Engineer: The target is a DUF2764 family protein from Bacillota, or possibly one domain of it: MASYYYLLSSLPMLAASAPPPFDYPTFLEMCRSSVSAATYGALEQLTVDSDKGPLLRSWAVFYRRLRQELRYQRLQKLGKPCQAPADREAAAAVQAAIAAENPLLGEQQLLELEFRQIDALVGFHVFDDTALFGYALKLQLMQRLHGFQFETGKAEFVSLLDGIQQKIYRL

The starting minibinder is: GFDEDMKELDKLEKKVAELEEKYFKSKDKKEREKIKKEIYKVAKEYVTIVKTSQDRNIYESSLPGLRFIKKVMDKVD

Predicted structure:
């Protein structure tokens, strides 16, 4: 059974509230000498939509549920008919995220939920494949959250959204 | 996903452009008010899709459309 004690001990802790410490290609280079060729290939192919293996199979069930709930609540806000998801476990979390004052705050709330889910799925695993892939998955999620290129773009985005929504509210 | 959301956002932006043209060609006050309400309805759909995408690439890519829509809404306000 593989152990990644030195690799995982050298990696910074990931926090949903902080930017990622490095990008995914940098993470892959840090793994290169510490993992088998097969494990490196699996990490290279890893995405947030991955569903192969015990950890990722369980993750995919959760993530699909979250995405289905987001789509359902979007269609409700648009006034379009749609059937509610069979599993509404994510409803309260999605509703809270969508109700956030700006969508960047809502994304942060969902990232925190996603991190808690990964922690639950990793459980008591320390320094093994499960722990390694849990770390990698968190990093993949963080990259999607931090895709915004410029801080001034973020400020303009929030301002434009607020202005448009205020006009809609007054009508 | 991203491609589906961007396709819908592009469609809505084109509809705002068409409605803006109709608004400024119209001389009837009641027709102008109807078009303004439709512009606001389309703007609401646009913002709803952006906010519920939960995808910062959508947020960034929608900036030009948001600027355009806000500008049109200011003109017809």
């Amino acid at each position: 059974m593989a152990s990644y004690y030195y690799l995982l001990s050298s990696l910074p802790m990931l926090a949903a509230s902080a930017p990622p410490p490095f990008d995914y290609p940098t993470f892959l280079e840090m793994c290169r000498s510490s993992v088998s060729a097969a494990t490196y290939g699996a990490l290279e192919q890893l995405t947030v939509d991955s569903d192969k293996g015990p950890l990722l199979r369980s993750w995919a069930v959760f993530y699909r549920r979250l995405r289905q709930e987001l789509r359902y609540q979007r269609l409700q806000k648009l006034g379009k008919p749609c059937q509610a998801p069979a599993d509404r476990e994510a409803a309260a979390a999605v509703q809270a995220a969508i109700a956030a004052e700006n969508p960047l705050l809502g994304e942060q709330q969902l990232l925190e939920l996603e991190f808690r889910q990964i922690d639950a799925l990793v459980g008591f695993h320390v320094f093994d494949d499960t722990a390694l892939f849990g770390y990698a998955l968190k990093l993949q999620l963080m990259q999607r959250l931090h895709g915004f290129q410029f801080e001034t773009g973020k400020a303009e985005f929030v301002s434009l959204l607020d202005g448009i929504q205020q006009k809609i509210y007054r009508l | 996903g991203f491609d589906e959301d961007m396709k819908e956002l592009d469609k809505l932006e084109k509809k705002v452009a068409e409605l803006e043209e109709k608004y400024f060609k119209s001389k009837d006050k009641k027709e102008r008010e109807k078009i303004k309400k439709e512009i606001y309805k389309v703007a609401k759909e646009y913002v709803t899709i952006v906010k519920t995408s939960q995808d910062r690439n959508i947020y960034e890519s929608s900036l030009p459309g948001l600027r355009f829509i806000k500008k049109v809404m200011d003109k017809v306000d």

What does the site look like?

Analyst: Every structure and change in binding here is a prediction, not a measurement. The site is largely helical, with a hydrophobic surface that includes target F148, F157, L161 and I164, covered by the binder's second and third helices. Charged target residues add salt bridges: R74 with binder D5, E156 with binder R67, and K167 with binder D74 and D77. The baseline is always the best design so far.

Engineer: Suppose someone swaps in E60F. Is that an upgrade?

Analyst: No, a predicted downgrade, so the baseline stays. Binder E60, in the third helix, rests against target F148 and Q149. An aromatic ring might seem suited to that spot, but F60 cannot be placed reliably, so the contacts offer no explanation.

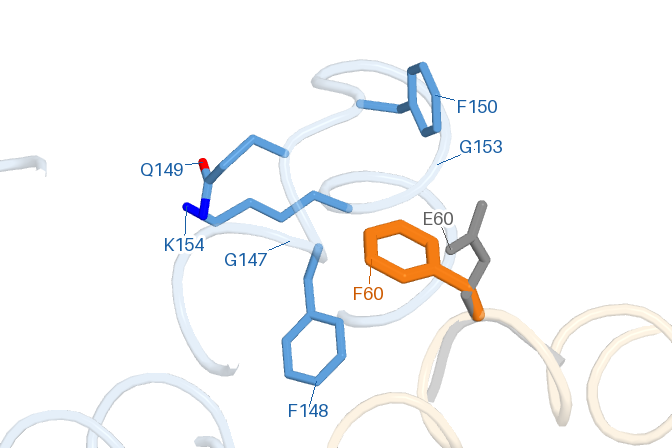
E60F near target F148 and Q149, with the old side chain gray, the new one orange and target residues blue. Here and below, any dashes link polar atoms that lie close in one sampled model; the discussion ignores those that don't recur across predictions.

Engineer: Could T48E+K51Q+D74K boost binding?

Analyst: No, it is predicted to reduce binding sharply, and is dropped. In the second helix, binder T48 meets target K77 and L78, and binder K51 meets target P103 and L161. The new side chains' positions are uncertain. D74K puts a positive charge where an acid pairs with target K167, which may repel, but no single edit can be blamed.

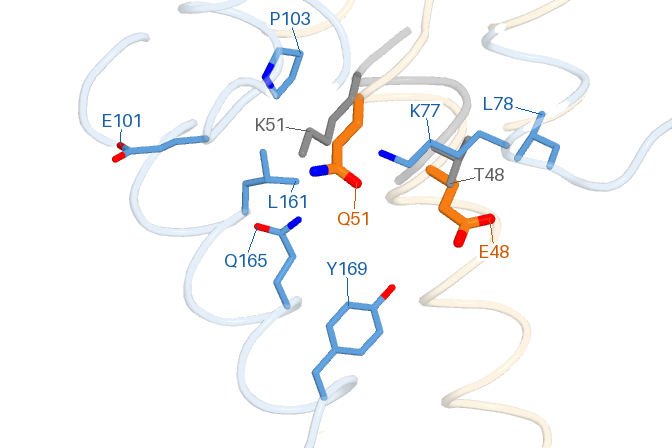
T48E and K51Q with target K77, L78, P103 and L161.

Engineer: Does G1D+K70L give better affinity than the baseline?

Analyst: Yes, far better predicted affinity, and both edits carry forward. Binder K70, in the third helix, lies along target L160, G163, I164 and K167. Leucine keeps the last two contacts, plausibly fitting I164 while removing a like charge beside K167. At the binder's tip, D1 only grazes target R67, where glycine has no lasting contact. Binder Q54 and N57 also gain hydrogen bonds to the target backbone. The two edits' shares cannot be separated.

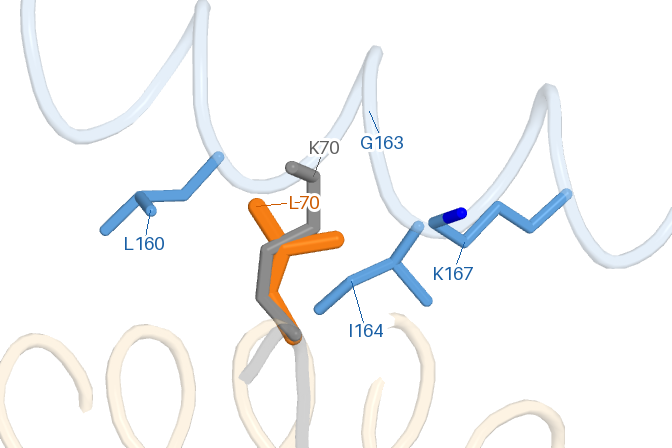
K70L with target L160, G163, I164 and K167.

Engineer: A colleague wonders whether R56E binds more poorly or more strongly than the baseline. Your opinion?

Analyst: Much more poorly, by the prediction, so the baseline holds. Binder R56, at the start of the third helix, forms a salt bridge with target E107 and a backbone hydrogen bond with target R144. Glutamate loses both and bonds to the backbone of target H146 and G147 instead. Losing those original links may be the cost.

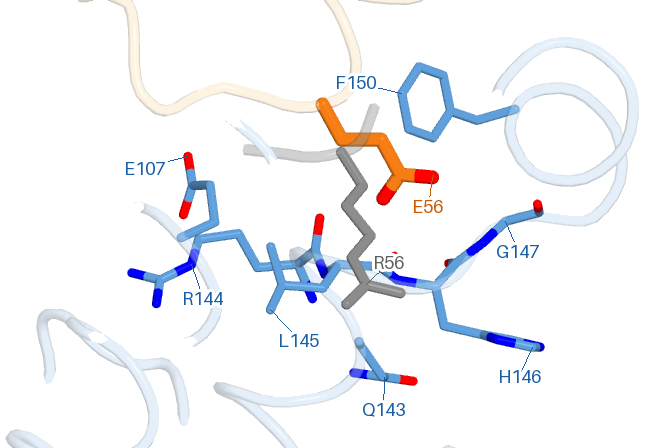
R56E with target E107, R144, H146 and G147.

Engineer: Describe how Q54F+R56E+D74E binds compared with the baseline.

Analyst: It is predicted to bind more tightly, and becomes the baseline. In the binder's loop, Q54 contacts target E107 and L110. F54 also reaches target L70, A97, I98 and G106, and its backbone bonds to target R144. Binder E56 now keeps the backbone bond to R144, despite sitting near the like charge of E107. Binder E74 touches target K167 without the former salt bridge. Burying the ring may offset an edit that hurts alone, though this round does not isolate it.

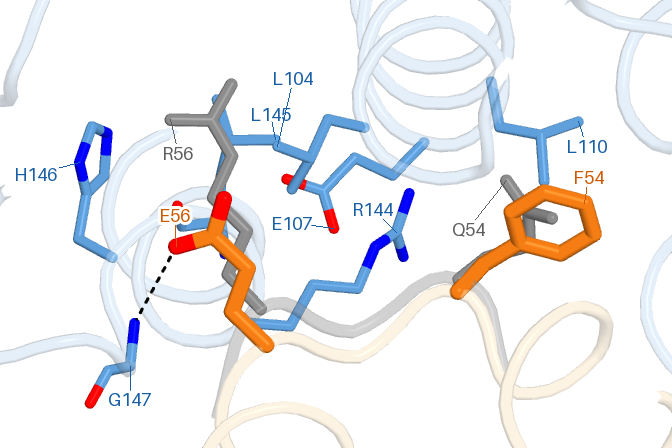
Q54F and R56E with target L104, E107, L110 and R144.

Engineer: Rate L63I+R67K: helps, hurts, or neutral?

Analyst: Neutral in the prediction, so neither is kept. In the third helix, isoleucine retains leucine's contact with target F157 and trades target E156 for G153. Lysine, like arginine, pairs with E156 and lies against target L160. Similar chemistry appears to do the same job.

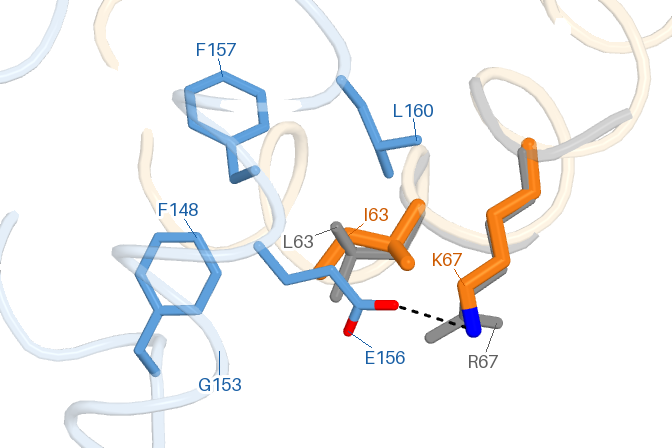
L63I and R67K with target G153, E156, F157 and L160.

Engineer: Suppose F68Y goes in. Is that an upgrade?

Analyst: No, more of a wash as modelled, and F68 stays. Neither ring at this third-helix position makes a lasting contact with the target, so the hydroxyl presumably has little to offer.

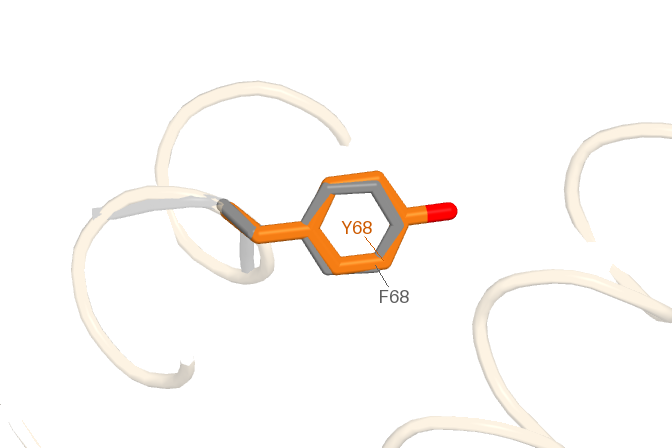
F68Y, with no target residue near enough to draw.

Engineer: Could T52D+E56R boost binding?

Analyst: No, computed binding falls steeply, and the pair is dropped. Binder T52, ending the second helix, hydrogen-bonds to target R74. Aspartate gives that up for a salt bridge with target K77. Binder R56 regains its bridge to target E107, but lacks glutamate's bonds to the backbone of target R144 and G147, and lies near positive target K154. Either edit could be responsible.

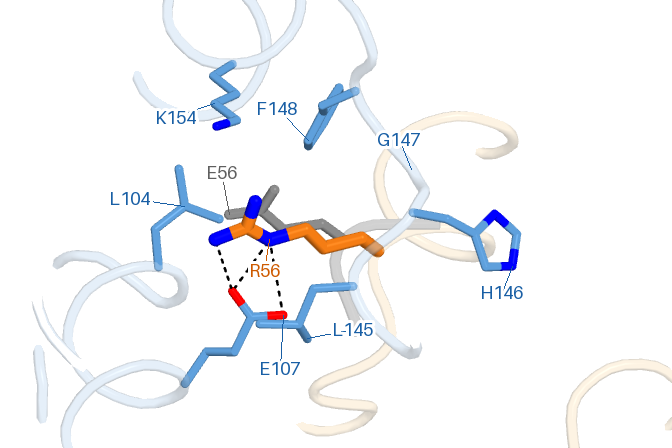
E56R with target E107, L145, G147 and K154.

Engineer: Does E56L+E60T+R67N give better affinity than the baseline?

Analyst: No, far poorer predicted affinity, so none is kept. Binder L56 still touches target L145 and F148, but the bonds to the target backbone vanish. Binder T60 leaves F148 and merely brushes target F150, while binder N67 keeps target L160 but loses the bridge to target E156. These losses may add up.

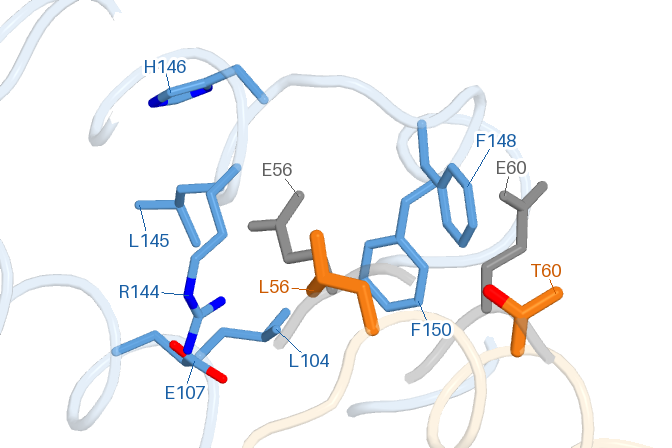
E56L and E60T with target R144, L145, F148 and F150.

Engineer: My colleague asks whether K51E+Y59I binds more poorly or more strongly. What is your view?

Analyst: Predicted binding is comparable, and the baseline stands. At binder position 51, glutamate loses target L161 but gains a salt bridge with target K77 and a hydrogen bond to target Q165. In the third helix, binder I59 keeps tyrosine's contacts with target F148 and F157 but loses P103 and L104. Gains and losses may cancel.

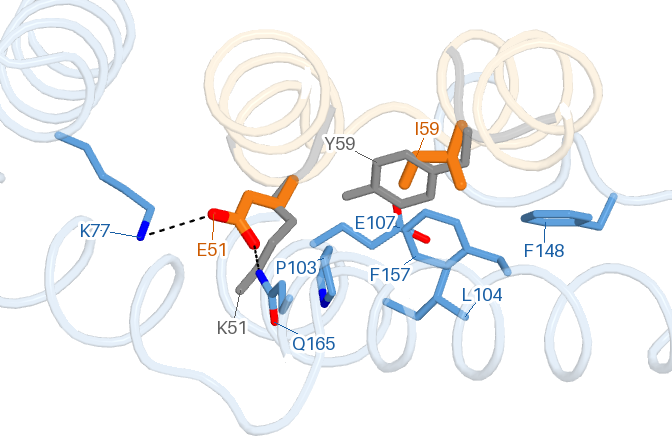
K51E and Y59I with target K77, F148, F157 and Q165.

Engineer: Describe how E45M+Y59F compares with the baseline.

Analyst: It is expected to bind about equally, and is not adopted. At position 45 in the binder's second helix, methionine keeps target L78 but gives up a salt bridge with target K80. Binder F59 touches the same residues as tyrosine, suggesting that the hydroxyl is dispensable.

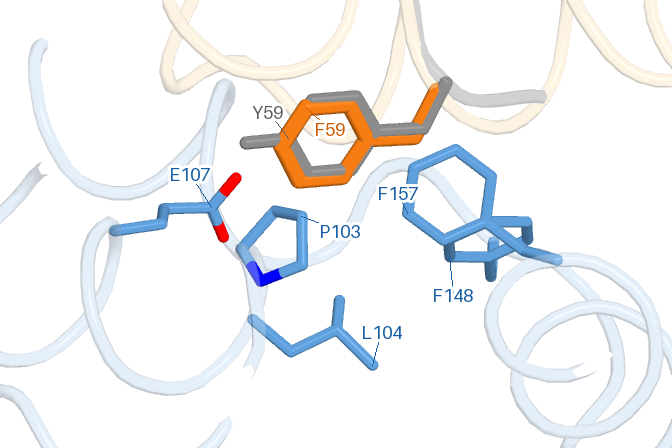
Y59F with target P103, L104, F148 and F157.

Engineer: Rate E56Y: helps, hurts, or neutral?

Analyst: It hurts predicted binding, so E56 stays. Tyrosine keeps much of the packing and adds target F150, but the bonds to the backbone of target R144 and G147 disappear. Extra bulk seems a poor substitute for them.

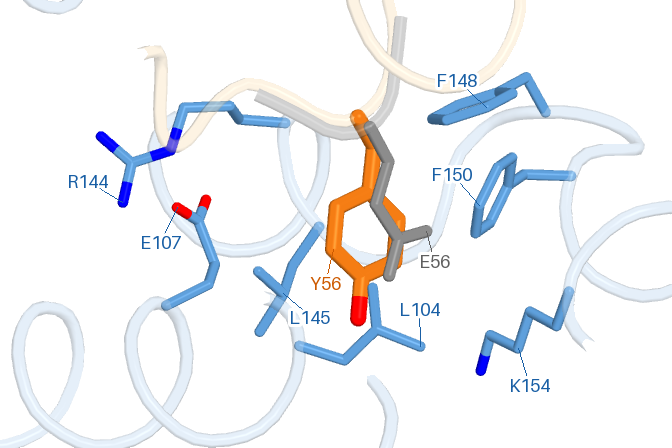
E56Y with target R144, L145, F148 and F150.

Engineer: Suppose someone swaps in T52E. Is that an upgrade?

Analyst: No, a large predicted downgrade, and T52 stays. Like aspartate, glutamate trades the hydrogen bond to target R74 for a bridge to target K77. The backbone bonds from binder I49 to R74 and from binder E56 to target R144 also go. Threonine probably helps seat this region in a way neither acid can.

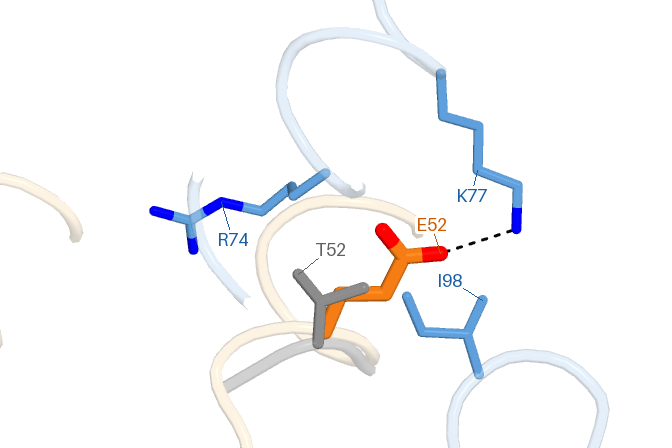
T52E with target R74, K77 and I98.

Engineer: Could Y59I+L63Y+R67D boost binding?

Analyst: No, it is expected to reduce binding greatly, and is dropped. Binder I59 again loses target P103 and L104. Binder Y63 keeps target F157 and bonds to the backbone of target G153. Binder D67 cannot form arginine's bridge with target E156. R67N also loses that bridge in a much weaker predicted design, so it may matter, but neither round isolates it.

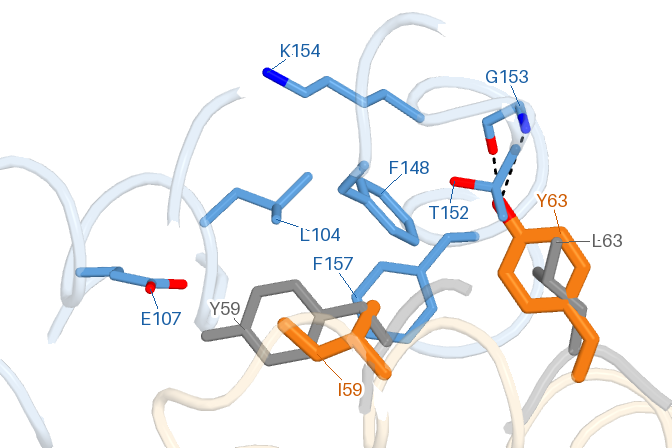
Y59I and L63Y with target L104, F148, G153 and F157.

Engineer: Does S62R give better affinity than the baseline?

Analyst: Yes, better predicted affinity, and it is kept. Binder S62, in the third helix, only skims target F157, and arginine has no consistent target contact. The contacts do not explain the gain.

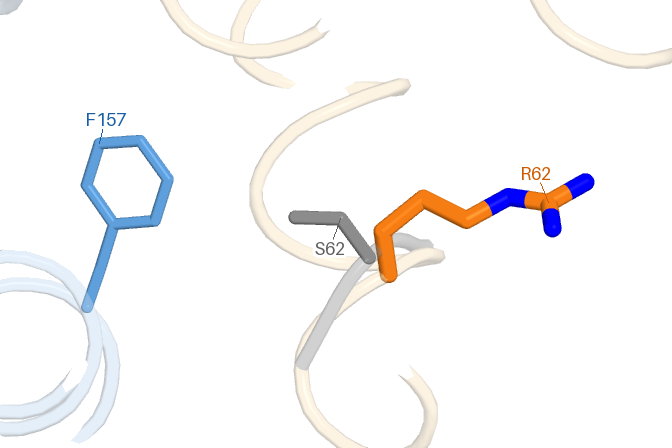
S62R with target F157.

Engineer: Which design is best overall?

Analyst: The one carrying G1D+Q54F+R56E+S62R+K70L+D74E, predicted to bind far better than the start, with a confidently modelled interface: DFDEDMKELDKLEKKVAELEEKYFKSKDKKEREKIKKEIYKVAKEYVTIVKTSFDENIYESRLPGLRFILKVMEKVD

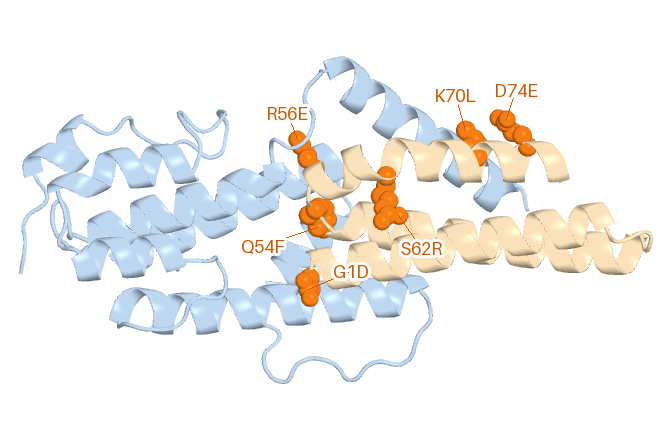
The final complex, with the target pale blue, the binder pale orange and side chains that differ from the start as orange spheres.

Engineer: What does this target want from a binder?

Analyst: The predictions favor a hydrophobic face held by well-placed hydrogen bonds. Binder V47, V50, Y59, L63, L66 and M73 cover the surface around target F157, L161 and I164, with similar hydrophobic side chains tolerated at 59 and 63. An aromatic ring at binder 54, near target I98 and L110, and leucine at binder 70, near target I164, both belong to favored combinations. Arginine at binder 62 helps for unclear reasons.

Among polar contacts, they favor threonine at binder 52 for target R74 and, less certainly, a positive side chain at binder 67 for target E156. Binder 56 depends on context: glutamate is favored only alongside Q54F+D74E, where its backbone bond to target R144 survives. The things to avoid are acids at binder 52, phenylalanine at binder 60, and edits that break that backbone bond, even when they offer a new salt bridge or more packing.